Q: The target is a polymerase nucleotidyl transferase domain-containing protein from Betaproteobacteria, possibly just one domain of it: MPKARSRKDANLRSHIAYLAARLMAEDGVADYGAAKQKAARQAGVQDGKLLPDNHEIEAALREYQSLYQAEDQPAQLRRMREVAVRVMREFNEFRPALVGSVLTGTATRFSDVNLHLFTDDSKALTLFLLNRRYRYEEGARRMRRGDTHVEVPQVLLEVEGVPVTMTVLDRDDERLAGRSREVEAQRARLADVEALLGTTPAP

The starting design is an 81-residue minibinder: MNLAERIAELARRGRAEEFPEEFEREIASLPPEELLREFRGEFPIFVAYAEERGGSIKTFRFRLKRQLRALFAKYRERRRR

Predicted complex (target, then binder):
């Protein structure tokens, strides 16, 4: 009797996770929260306790991609990771880290290569971009920092047809994030991304 | 038909192999008020994505064009299946 109700709730959560995953993969819904809310509305579910968490949606997205996008998604992911490595090498002095769906392997056709740069010297970054004659756009993003939200600058560029978004954070942000138990699960440095591509460190 | 409507119609027909260069140029030159008005009507998800990220009108156009290119790639893949 408890198992029967638990199974019905699990089936509903699983269905909502699939709908959210499909919205992300096919319609360009940008994040798990937006996808979850839209999927819940489509399923007619208002009770937040019945909604999947982000891990369940991520698992559903991986399954969706493996079933329906198996020919294209892995090749595009590899290309995005290769671009990430190239850019991370070029911007090495700004301590780049790869984050997001390209790192986790769930990148969709709507995804960017998302990098964090860690520097206290934004003028040096600007001079670097200008001296190297990069074509870039300046942006900003609201991010949670502890209990508050701050606006952080972004650099937007395109490398070999791949959109790259670099979020510019302070060195204090790197130290605080580095103390997290999940830092390796949430971001990767150059060597880690090279390992994902299967590059051996022999030469 | 406005620019956003023409883009949406072309995407639905699925005949284009790539997002047309002429549309990218038109997006780049469309005044900001018209750009937002037209594209919010036809591509509300992409506009919401670009607005949430913030930045200049150039940044908004950049994000919008990227999302549109991805959409055309989606429809191209469906034709081949």
């Amino acid at each position: 009797m408890p198992k029967a109700r638990s199974r019905k709730d699990a089936n509903l959560r699983s269905h909502i996770a699939y709908l959210a995953a499909r919205l992300m993969a096919e319609d360009g819904v940008a994040d798990y929260g937006a996808a979850k809310q839209k999927a819940a509305r489509q399923a007619g579910v208002q009770d937040g306790k019945l909604l999947p968490d982000n891990h369940e949606i991520e698992a559903a997205l991986r399954e969706y991609q493996s079933l329906y996008q198996a020919e294209d998604q892995p090749a595009q992911l590899r290309r995005m990771r290769e671009v990430a490595v190239r850019v991370m090498r070029e911007f090495n002095e700004f301590r780049p880290a790869l984050v997001g769906s390209v790192l986790t392997g769930t990148a969709t056709r709507f995804s960017d290569v998302n990098l964090h740069l860690f520097t206290d010297d934004s003028k040096a970054l600007t001079l670097f971009l200008l001296n190297r004659r990069y074509r870039y756009e300046e942006g900003a993003r609201r991010m949670r920092r502890g209990d508050t939200h701050v606006e952080v600058p972004q650099v937007l560029l395109e490398v070999e047809g791949v959109p790259v978004t670099m979020t510019v954070l302070d060195r204090d942000d790197e130290r605080l994030a580095g103390r997290s138990r999940e830092v390796e699960a949430q971001r990767a440095r150059l060597a880690d991304v090279e390992a994902l591509l299967g590059t051996t460190p022999a030469p | 038909m406005n620019l956003a409507e023409r883009i949406a119609e072309l995407a639905r027909r699925g005949r284009a192999e790539e997002f047309p260069e002429e549309f990218e140029r038109e997006i780049a030159s469309l005044p900001p008020e018209e750009l937002l008005r037209e594209f919010r009507g036809e591509f509300p998800i992409f506009v919401a994505y670009a607005e949430e990220r913030g930045g200049s009108i150039k940044t908004f156009r950049f994000r919008l064009k990227r999302q549109l290119r991805a959409l055309f790639a989606k429809y191209r893949e469906r034709r081949r299946r």

Where do they meet?

A: The structures and outcomes here are all computed predictions, plausible but untested by experiment. Binder helix 4 rests on the target's G28–A30 loop and F110. Helix 5 crosses the target's strands near L156 and P163, passes over its R109 and F110, and forms salt bridges with its E26 and D27.

Q: Call the best binder so far the parent. In what direction, if any, would its A70→T mutation move binding?

A: Sharply downward, by prediction. A70, in helix 5, nestles against the target's R109 and F110, while the mutant has no reliable pose. Threonine's branched side chain may crowd that spot.

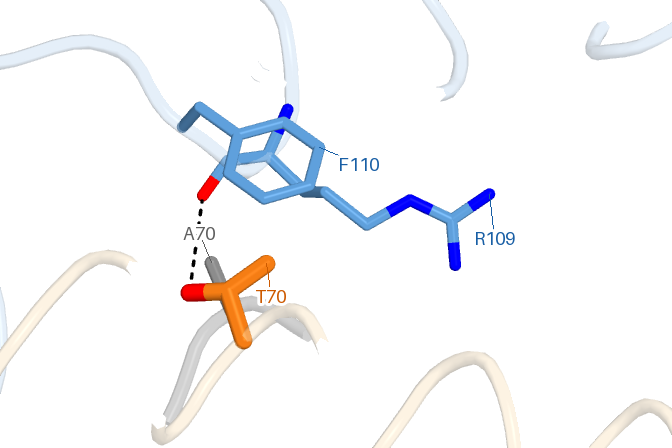
A70→T beside target R109 and F110, with the old side chain gray, the new one orange and target residues blue. Throughout, dashed lines are the polar contacts of just the one model drawn; some don't hold up in repeat predictions, and the text doesn't count them.

Q: Would G55→L likely compromise the binder's hold?

A: Yes, probably severely. G55 lies in a loop and only grazes target A140, and the mutant cannot be placed with confidence. The loop may need glycine's flexibility or small size.

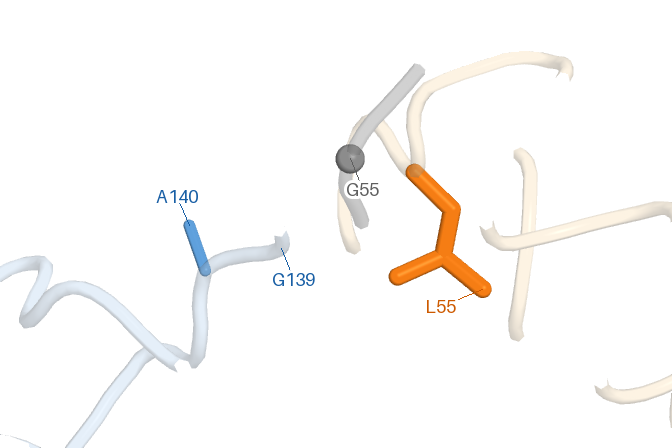
G55→L, laid onto the parent's pose, with target G139 and A140.

Q: Does the G54→S mutant bind less or more avidly than the parent?

A: Less avidly, the model suggests. This neighboring glycine also just brushes target A140, and serine leaves the pose uncertain. Backbone freedom may matter more here than contact.

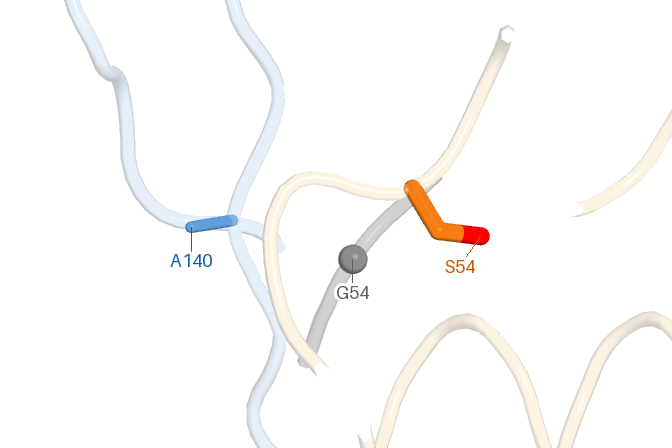
G54→S beside target A140.

Q: Say whether A70→Y hurts or helps.

A: It hurts predicted binding badly. No dependable arrangement replaces alanine's fit against target R109 and F110. Together with threonine, this suggests there is little spare room.

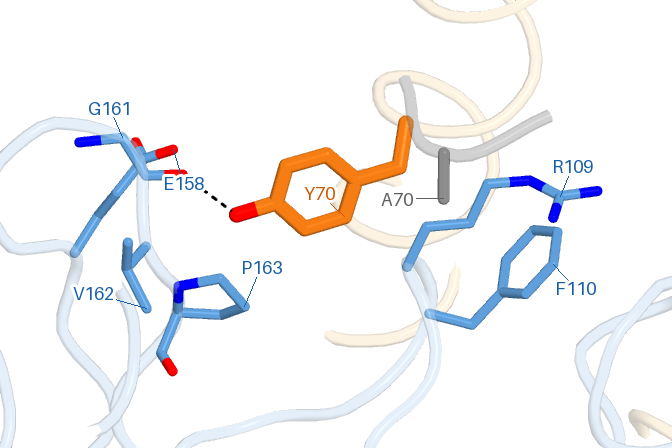
A70→Y among target R109, F110, E158 and P163.

Q: Which way would R53→W move binding?

A: Downward, in the model. R53, in helix 4, skims target A30, A140, R141 and Q154, and the mutant's placement is unclear. Such faint contacts do not explain the loss.

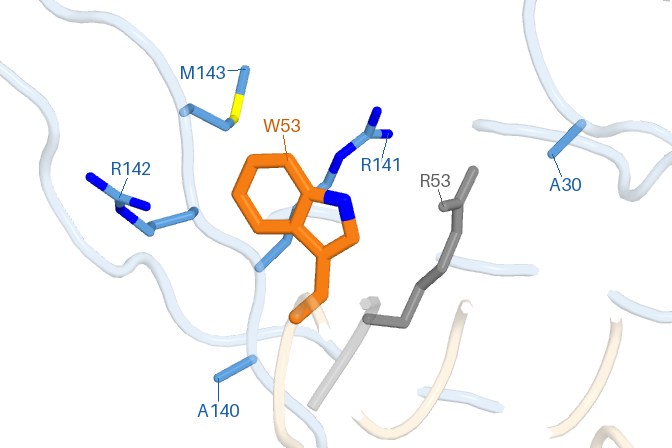
R53→W, laid onto the parent's pose, with target A30, A140, R141 and R142.

Q: Would R69→Y weaken the hold?

A: Likely yes, and greatly. R69, in helix 5, makes a salt bridge with target E158. The mutant yields no trustworthy pose, perhaps because neutral tyrosine cannot replace that charge pairing.

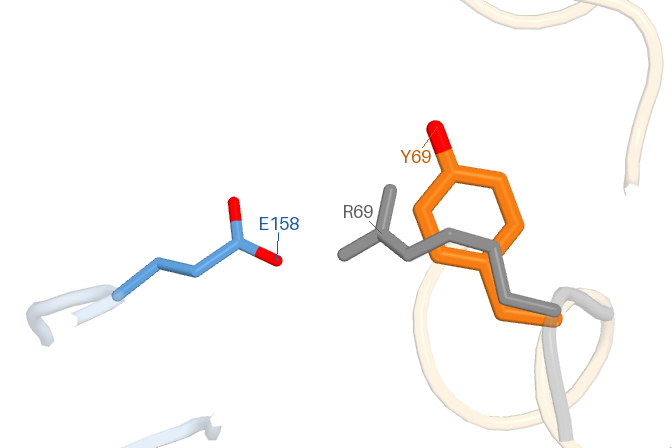
R69→Y beside target E158.

Q: Is the F46→M mutant a less or more avid binder?

A: Far less avid, as computed. F46, in helix 4, leans on target F110, whereas methionine leaves the complex poorly defined. A flexible chain may be a poor substitute for a flat aromatic ring here.

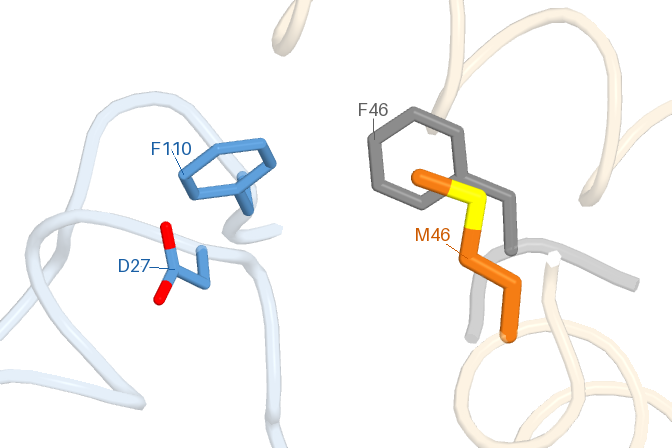
F46→M with target D27 and F110.

Q: Does E77→R hurt or help?

A: It is expected to hurt. E77, in helix 5, sits near the like-charged target D72 but pairs with target R109. The mutant's contacts are uncertain, though trading that salt bridge for repulsion could outweigh any relief near D72.

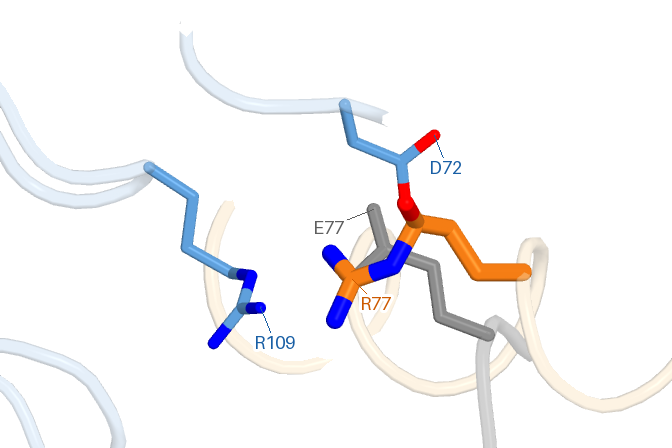
E77→R with target D72 and R109.

Q: In what direction, if any, would I45→M shift binding?

A: Predicted binding stays about level, so the parent is kept. I45, in helix 4, touches target G28 and V29, and methionine touches V29 and K38. One hydrophobic contact seems to stand in for another.

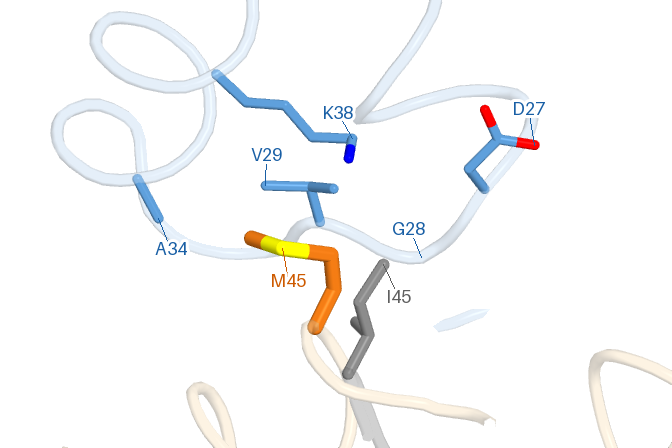
I45→M with target G28, V29 and K38.

Q: Would R66→F compromise the hold?

A: Unlikely; it would probably tighten greatly, and this mutant becomes the parent. R66, in helix 5, rests on target P163, while phenylalanine covers both P163 and E158. The pose shifts, and binder S56 gains packing and hydrogen bonds with target A140. Binder R63 loses its hydrogen bond to target Q154, and binder Q67 leaves target F110. The ring's broad face and the new loop contacts may both contribute.

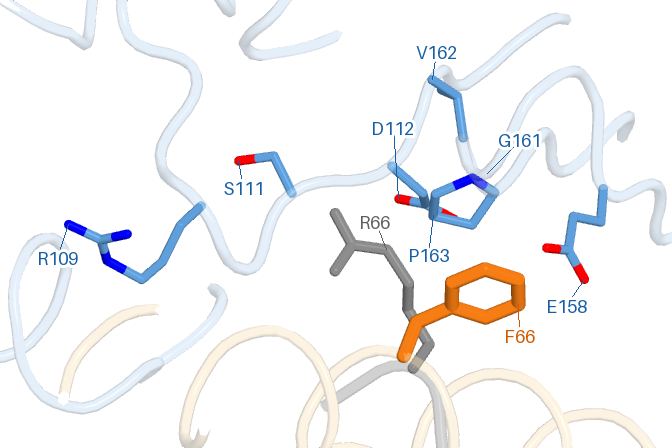
R66→F among target R109, D112, E158 and P163.

Q: Does S56→I bind less or more avidly than this new parent?

A: Less avidly, by prediction. In the binder's loop, S56 hydrogen-bonds to the backbone of target A140 through both its own backbone and its side chain. Isoleucine keeps the packing but loses both bonds, suggesting that the small hydroxyl side chain helps seat the loop.

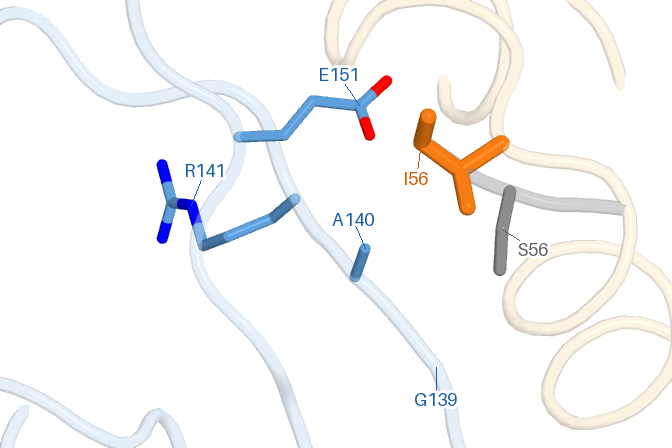
S56→I with target G139, A140 and R141.

Q: Say whether Y49→D hurts or helps.

A: It helps modelled binding, and is carried forward with F66. Y49, in helix 4, lies against target A30, which aspartate scarcely reaches. Meanwhile binder I45 gains contact with target D27, and binder R53 no longer has its positive charge close to target R141. The benefit may therefore be indirect.

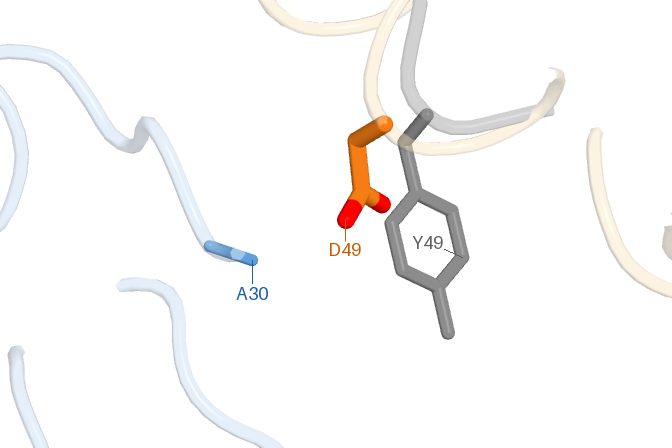
Y49→D beside target A30.

Q: Where would F66→N take binding?

A: Downward, the model indicates. Asparagine still meets target P163 but gives up the ring's packing on E158. A small polar group probably covers this surface less well.

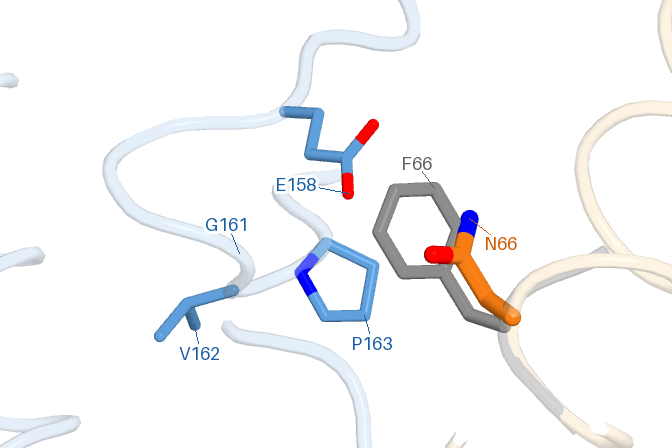
F66→N with target E158, G161, V162 and P163.

Q: Would F66→V loosen the hold?

A: Probably, and by a lot. Valine touches target E158 and P163 as phenylalanine does, so the local contacts do not explain the size of the drop. Elsewhere, binder R63 and Q67 gain contacts with target F110, while binder R78 loses its salt bridge to target E26. Valine's shorter reach and poor fit to helices may play a part.

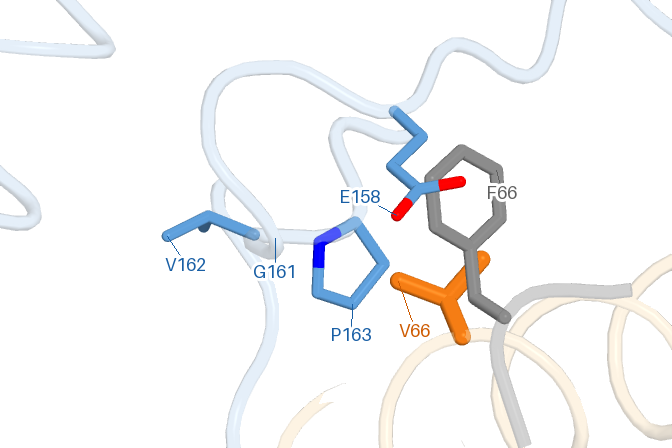
F66→V with target E158, G161, V162 and P163.

Q: Does T59→R bind less or more avidly than the parent?

A: About equally, as predicted, so the parent stands. T59, in helix 5, hydrogen-bonds to target Q154 and the backbone of A140, and arginine keeps only the Q154 bond. Binder R63 gains a bond to the backbone of target F110, but the charge of binder R53 again nears target R141. These changes may roughly cancel.

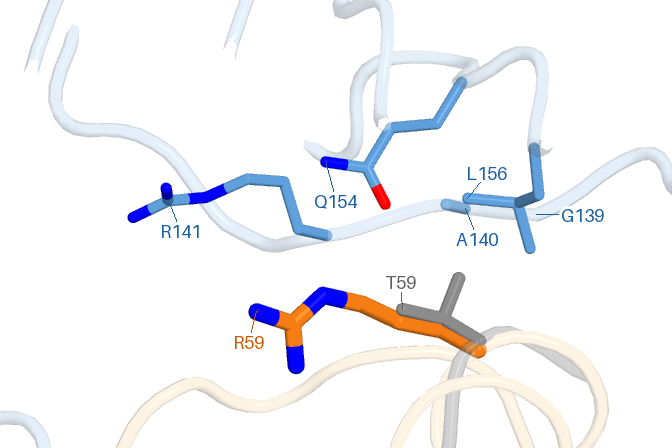
T59→R with target A140, R141, Q154 and L156.

Q: Which design is best overall?

A: The one carrying R66→F and Y49→D, which has a confident modelled interface and is predicted to bind far better than the start: MNLAERIAELARRGRAEEFPEEFEREIASLPPEELLREFRGEFPIFVADAEERGGSIKTFRFRLKFQLRALFAKYRERRRR

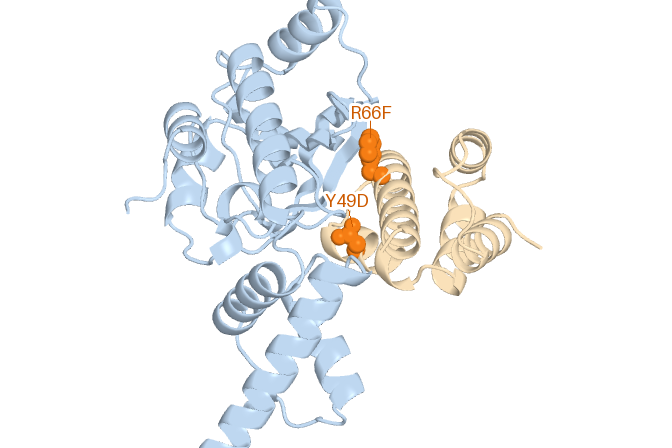
The final complex, with the target pale blue, the binder pale orange and the Y49→D and R66→F side chains as orange spheres.

Q: What does this target want from a binder?

A: The predictions favor aromatic rings at binder position 66, against target E158 and P163, and at 46, against target F110. They favor a small alanine at 70 over target R109 and F110, and complementary charges, with binder R69 facing target E158 and binder E77 facing target R109. Binder F62 on the target's strands, and binder K74 and R78 by the target's acidic E26–D27 patch, also form part of the interface, though no mutant tests them.

In the binder's loop, the predictions prefer glycines at 54 and 55 and a serine at 56 that bonds to the target's backbone. Aspartate fares better than tyrosine at binder position 49, while 45 tolerates methionine and 59 arginine. They argue against bulk at 70 or in the loop, tryptophan at 53, giving up either ring, and breaking the salt bridges at 69 and 77.